Student: The target is a fibronectin type-III domain of Contactin-4: PPSQPPGNIIWNSSDSKIILNWDQVKALDNESEVKGYKVLYRWNRQSSTSVIETNKTSVELSLPFDEDYIIEIKPFSDGGDGSSSEQIRIPKISNA

The starting nanobody, numbered sequentially, is: EVQLVESGGGLVQPGGSLTLSCAASGSTSGIQDMAWYRQAPGKKRELVAGINRGGSASYMDSVKGRFTISRDNAKNSVYLQMNSLRAEDTAVYYCAADKATGGILTAYWGQGTLVTVSS

The predicted pose of the binder on its target:
Amino acid sequence: PPSQPPGNIIWNSSDSKIILNWDQVKALDNESEVKGYKVLYRWNRQSSTSVIETNKTSVELSLPFDEDYIIEIKPFSDGGDGSSSEQIRIPKISNA
Amino acid sequence: EVQLVESGGGLVQPGGSLTLSCAASGSTSGIQDMAWYRQAPGKKRELVAGINRGGSASYMDSVKGRFTISRDNAKNSVYLQMNSLRAEDTAVYYCAADKATGGILTAYWGQGTLVTVSS
Repeated sequence: PPSQPPGNIIWNSSDSKIILNWDQVKALDNESEVKGYKVLYRWNRQSSTSVIETNKTSVELSLPFDEDYIIEIKPFSDGGDGSSSEQIRIPKISNA
Repeated sequence: EVQLVESGGGLVQPGGSLTLSCAASGSTSGIQDMAWYRQAPGKKRELVAGINRGGSASYMDSVKGRFTISRDNAKNSVYLQMNSLRAEDTAVYYCAADKATGGILTAYWGQGTLVTVSS
């Protein structure tokens, strides 16, 4: 699996949507090629994680639950899931 | 493409119980989390309870111990068992869900069902 986590994770918010972007993970010489990314998200008060898969380095989220969200991103390959990024907290978006 | 329909609201006395149901229909593959919100007159909408696909639930503090959220993934339905109801629980209750398609997470909302707790 890929040993390097995604870097430079940035998010922007507009009209109740969050757009996350990150740098592509490059597999090391002895690793399978990166096939995509898993975006792991959970609510601030919930320990279980939900997962969105993408083959891009960005994702668009409508976060309907009025809570702080905790996000991690990890690459995956044929060899399995790679290293997760640092946790990113997206503050609750409760404005009408 | 996802429709959420709530049911089970009504008038109940303090201390009573109600079960709210919400069924998702349409293009329901990809539904991840489901939740109940409520909005009382003159107040902003607030998250009451949420539940992920694996059945892990969370609750606002004022309903812990009284309300239980559950889901039936085969029926694409979510339920809210409300016990020990109080006047402060009076509100329109909304079902919500998010759906993941092609790396995009999209929110869907129901039309709401009224719960009135009154003597």

Tutor: All structures and outcomes here are computed predictions, not measurements.

Student: What happens to binding with isoleucine in place of the binder's Gly50 and methionine in place of Gly103? The first glycine grazes target Trp43, the second the strands around target Glu53 and Glu60.

Tutor: Predicted binding gets far weaker. No reliable pose emerges; either larger side chain might crowd the interface.

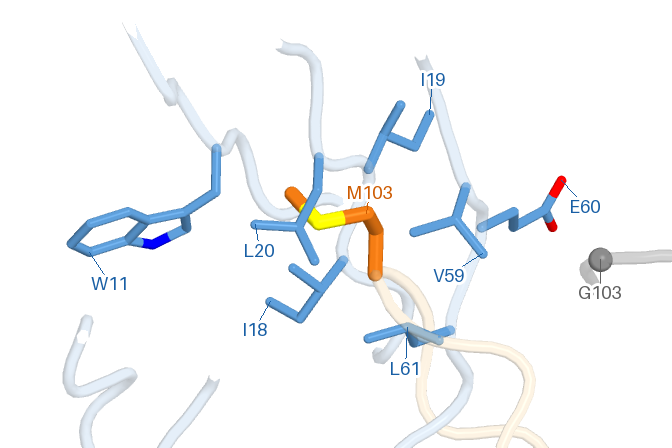
Methionine (orange) in place of Gly103 (gray), overlaid on the starting pose near target Val59, Glu60 and Leu61 (blue). Only one of the repeated predictions is pictured each time, with dashes for its possible hydrogen bonds; some don't hold up in repeat predictions, and the text doesn't count them.

Student: Is leucine in place of Ile51, with alanine in place of Ile104, bad news? Ile51 skims target Trp43, and Ile104 rests against target Glu60.

Tutor: Yes, very bad news for predicted binding, with no dependable structure to explain it. The start remains our template, the best design so far.

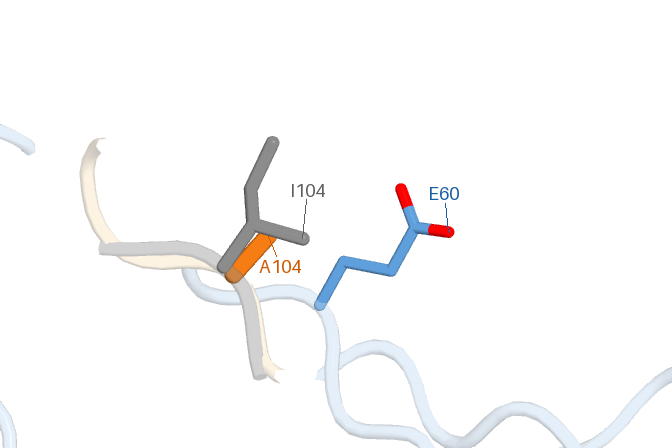
Alanine in place of Ile104, overlaid on the template's pose beside target Glu60.

Student: Imagine tyrosine in place of Asp33, leucine in place of Ile51 and phenylalanine in place of Leu105. Asp33 hydrogen-bonds to target Ser50, while Leu105 nestles among target Tyr41, Ile52 and Leu61. How would affinity compare?

Tutor: Predicted affinity is lower than the template's. The pose is uncertain, though either aromatic ring may be too bulky.

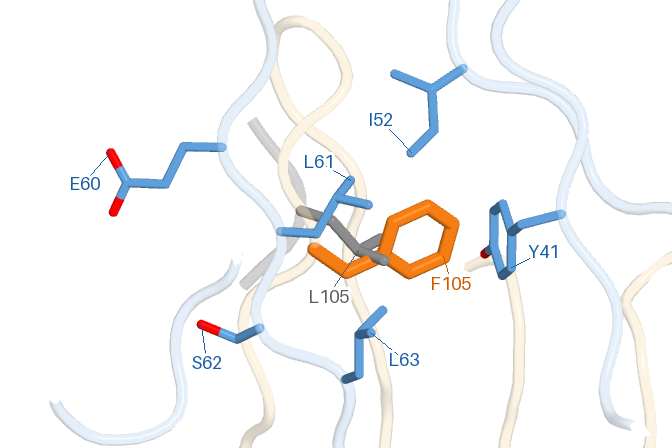
Phenylalanine in place of Leu105, overlaid on the template's pose among target Tyr41, Ile52 and Leu61.

Student: Take methionine in place of Asp33, serine in place of Asn52 and histidine in place of Ile104. Asn52, in CDR2, brushes the target's Ser48 loop. Improvement or regression?

Tutor: A large predicted regression, without a trustworthy pose. Losing Asp33's hydrogen bond could contribute.

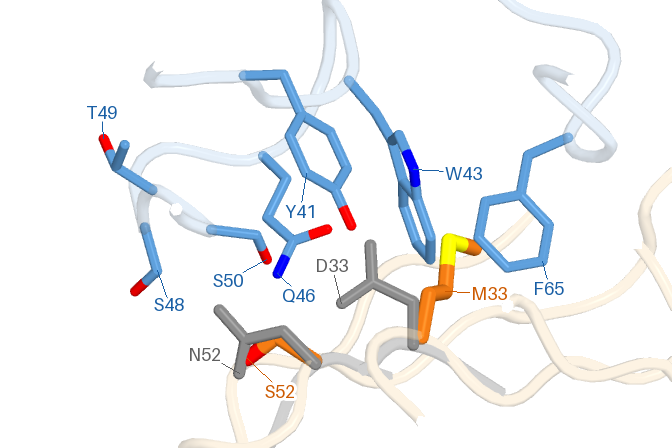
Methionine and serine in place of Asp33 and Asn52, overlaid on the template's pose near target Trp43, Ser48 and Ser50.

Student: What verdict would you give arginine in place of Ile104 alone, the CDR3 residue lying against target Glu60?

Tutor: Unfavourable; predicted binding goes down. Arginine could in principle pair with glutamate, but no convincing complex forms, so the cause is unclear.

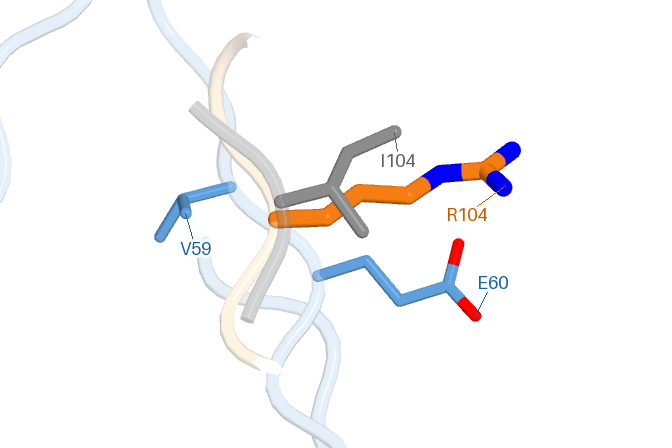
Arginine in place of Ile104, beside target Val59 and Glu60.

Student: Does the template improve with tryptophan in place of Gln32, methionine in place of Asp33 and threonine in place of Ala107? These residues lie by target Tyr41, Trp43 and Pro64, respectively.

Tutor: No, it's a big predicted step backward. The pose is unresolved, although both mutants carrying Met33 fare badly.

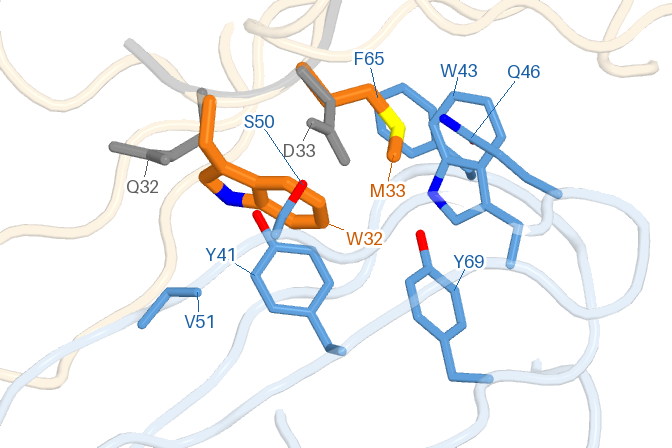
Tryptophan and methionine in place of Gln32 and Asp33, overlaid on the template's pose near target Tyr41, Trp43 and Ser50.

Student: What happens with threonine in place of the binder's Ser58, leucine in place of Asp98 and serine in place of Gly103? Ser58 contacts target Trp43, Asp98 contacts target Pro64, and Gly103 hardly engages.

Tutor: Predicted binding improves, and this mutant becomes the template. Thr58 adds target Gln46, Leu98 adds target Leu63, and Ser103 meets target Val59 while pairing backbones with target Glu60. Leucine plausibly suits that nonpolar patch better than aspartate, but no swap is isolated.

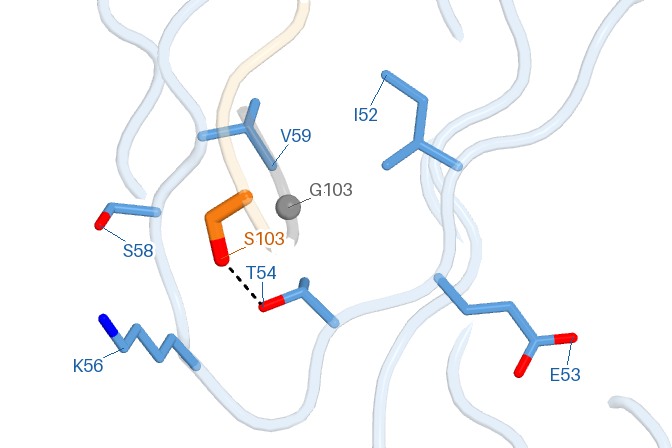
Serine in place of Gly103, near target Glu53, Thr54 and Val59.

Student: Is it bad news to put leucine in place of Asn52, tryptophan in place of Ser56 and leucine in place of Ser103? Ser56 hydrogen-bonds to target Gln46 and Ser48, on the loop Asn52 grazes; Ser103 touches target Val59.

Tutor: Yes, predicted binding falls sharply. No pose is credible; perhaps these sites need small polar residues.

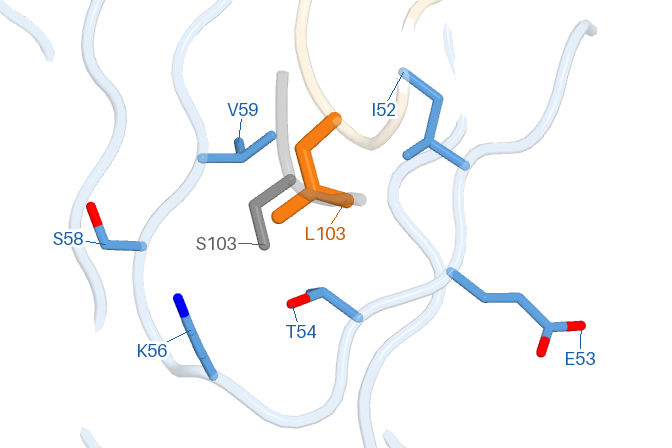
Leucine in place of Ser103, near target Ile52, Thr54 and Val59.

Student: Imagine changing only that serine beside target Val59, with glutamine in place of Ser103. How would affinity compare?

Tutor: Expected affinity is lower. Gln103 keeps the same contacts, so they don't explain it. Elsewhere, the binder loses packing against target Pro64 and gains some against target Phe65, suggesting a shifted fit.

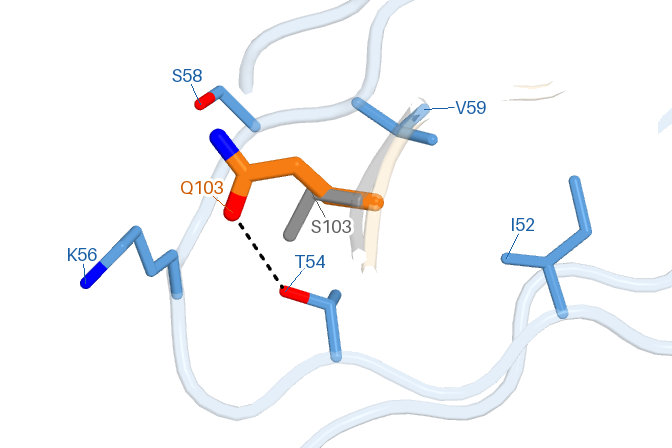
Glutamine in place of Ser103, near target Thr54, Lys56 and Val59.

Student: Is isoleucine in place of Gly102 an improvement or a regression? That CDR3 glycine only skims target Ile52 and Glu53.

Tutor: A large predicted improvement, and our new template. Ile102 lightly touches target Glu53 and Thr54, and binder Ser103 gains a backbone hydrogen bond with that Glu53, although Ile104 eases off target Glu60. Replacing flexible glycine with a branched residue may steady CDR3 in a strand-like shape.

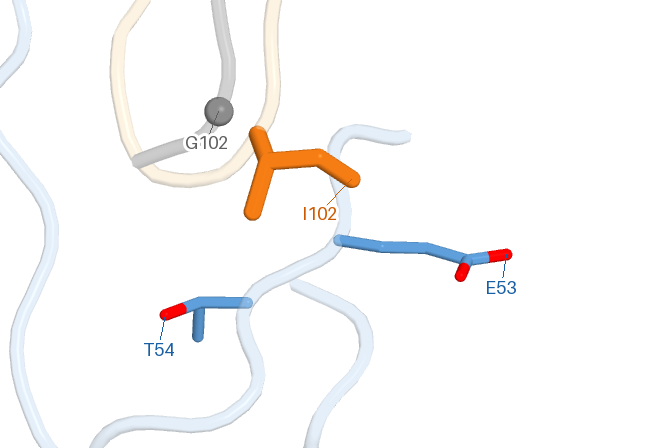
Isoleucine in place of Gly102, beside target Glu53 and Thr54.

Student: What's your verdict on asparagine in place of Asp33? This CDR1 aspartate now hydrogen-bonds to target Tyr41 and Ser50 and leans on target Trp43.

Tutor: Strongly unfavourable; predicted binding drops. No reliable pose remains. Since the two residues are similar in size, the charged carboxylate probably matters for accepting hydrogen bonds from those hydroxyls.

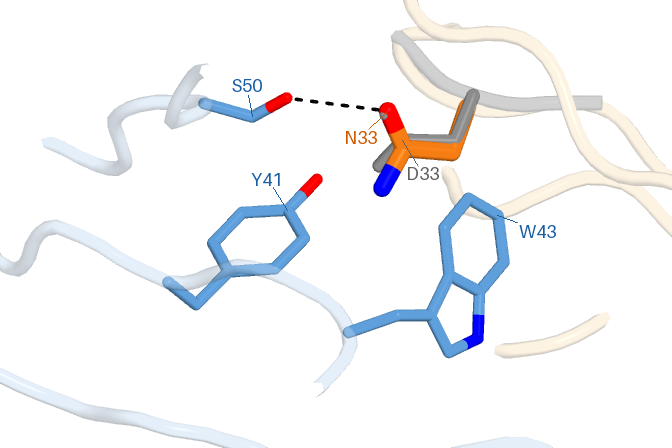
Asparagine in place of Asp33, near target Tyr41, Trp43 and Ser50.

Student: Is glutamine in place of Ala57, with lysine in place of Ile104, an improvement? The old residues scarcely reach target Gln46 and Glu60, respectively.

Tutor: Yes, a predicted improvement, and both swaps join the template. Lys104 forms a salt bridge with target Glu60, while Gln57 only brushes target Arg45 and Gln46. The bridge may help, but the swaps come together, and arginine at 104 hurt an earlier template, so positive charge alone seems insufficient.

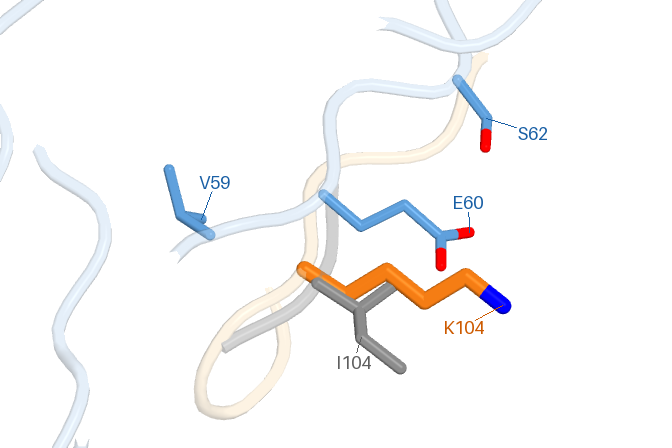
Lysine in place of Ile104, near target Val59, Glu60 and Ser62.

Student: What happens with tyrosine in place of Gln32 and isoleucine in place of Thr106? Gln32 lightly contacts target Tyr41, Ser50 and Val51; Thr106 grazes target Ser62 and Leu63.

Tutor: Modelled binding gets much weaker. Tyr32 hydrogen-bonds to target Val51's backbone, but Asp33 loses its packing against target Trp43, and the salt bridge from binder Arg45 to target Asp66 disappears.

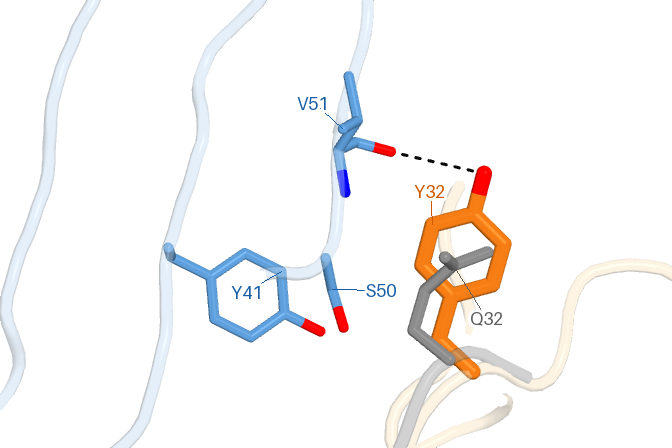
Tyrosine in place of Gln32, near target Tyr41, Ser50 and Val51.

Student: Is tyrosine in place of that loosely engaged Gln32 bad news by itself?

Tutor: Yes, predicted binding is far weaker even without the other swap. The bond to target Val51 returns, but binder Ser56 and Thr58 lose hydrogen bonds to the target's backbone. The ring may push neighbouring loops out of position.

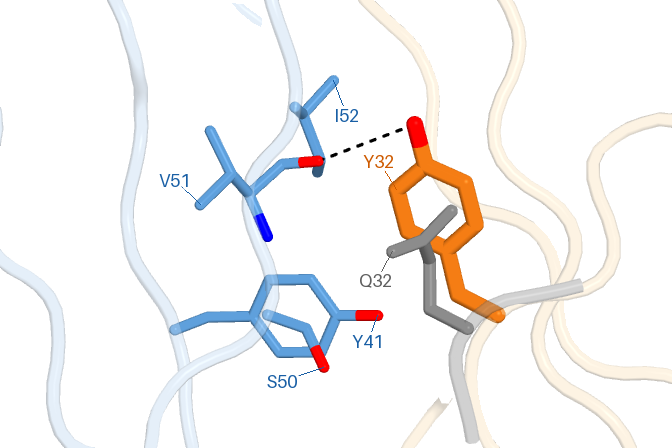
Tyrosine in place of Gln32, near target Tyr41, Ser50, Val51 and Ile52.

Student: Imagine glutamine in place of Asn52 and tyrosine in place of Ser103. Asn52 now hydrogen-bonds to target Ser48, and Ser103 to target Glu53, Thr54 and Glu60. How would affinity compare?

Tutor: Computed affinity is far lower. There is no dependable pose, but crowding at 103 would fit the poor showing of mutants with methionine, leucine or glutamine there.

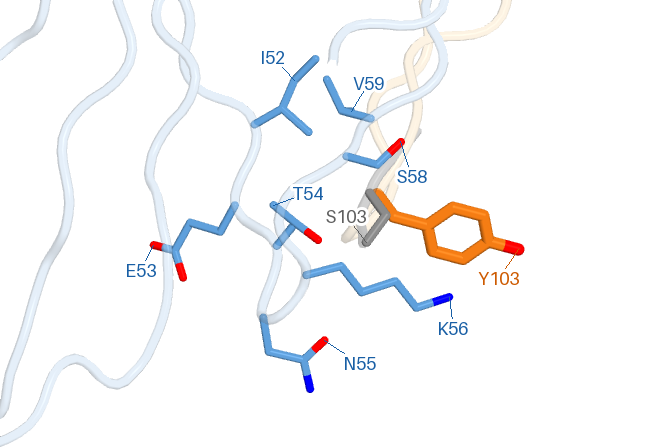
Tyrosine in place of Ser103, near target Glu53, Thr54 and Val59.

Student: Is aspartate in place of Asn52, with isoleucine in place of Leu105, an improvement or a regression? Asn52 holds target Ser48; Leu105 sits among target Tyr41, Ile52, Leu61 and Leu63.

Tutor: A large predicted regression. Both new residues keep those partners, but Asp33 loses its bond to target Ser50, and binder Arg45 its salt bridge. An extra negative charge near Asp33 or altered branching at 105 could be responsible.

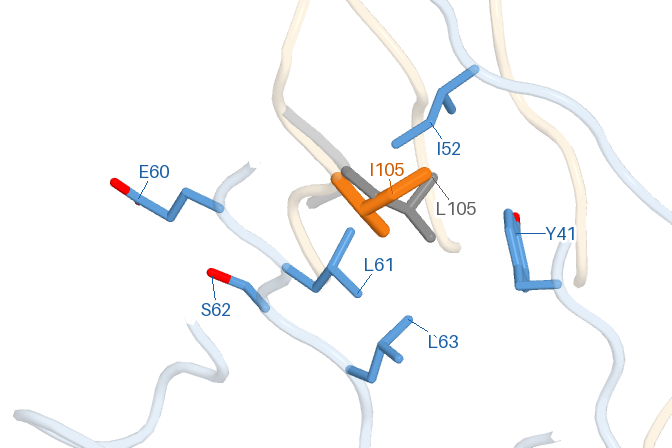
Isoleucine in place of Leu105, among target Tyr41, Ile52, Leu61 and Leu63.

Student: Which design is best overall?

Tutor: The template carrying Gln57, Thr58, Leu98, Ile102, Ser103 and Lys104, predicted to bind far better than the start: EVQLVESGGGLVQPGGSLTLSCAASGSTSGIQDMAWYRQAPGKKRELVAGINRGGSQTYMDSVKGRFTISRDNAKNSVYLQMNSLRAEDTAVYYCAALKATISKLTAYWGQGTLVTVSS

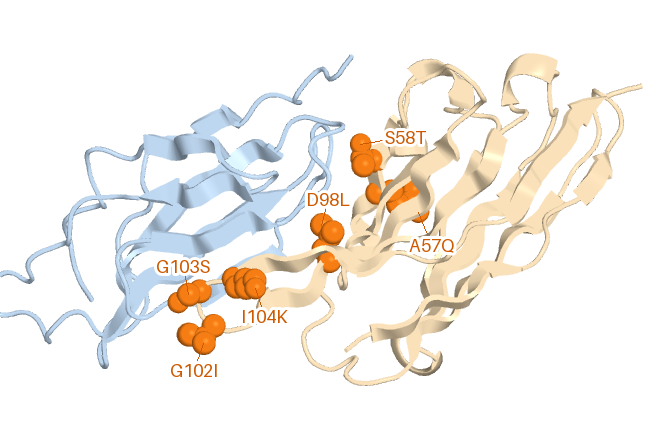
The final complex, with the target pale blue, the binder pale orange and side chains differing from the start as orange spheres.

Student: So what does this target want from a binder?

Tutor: The predictions favour a CDR3 that pairs backbones with target Glu53, Glu60 and Ser62, through binder Ser103, Leu105 and Ala107. Isoleucine at 102 has the clearest individual support, and position 103 seems to need a small residue. Leu98 and Leu105 cover the nonpolar surface around target Leu63, and Lys104 meets target Glu60, though their evidence comes from combined swaps.

Elsewhere, they favour Asp33 bonding to target Tyr41 and Ser50, compact polar residues at binder positions 52, 56 and 58 along the target's Ser48 loop, and framework Tyr37 and Trp109 against target Pro64. They argue against neutralising Asp33, enlarging Ser103 or putting an aromatic ring at binder position 32, where a new hydrogen bond appears not to repay the contacts lost elsewhere.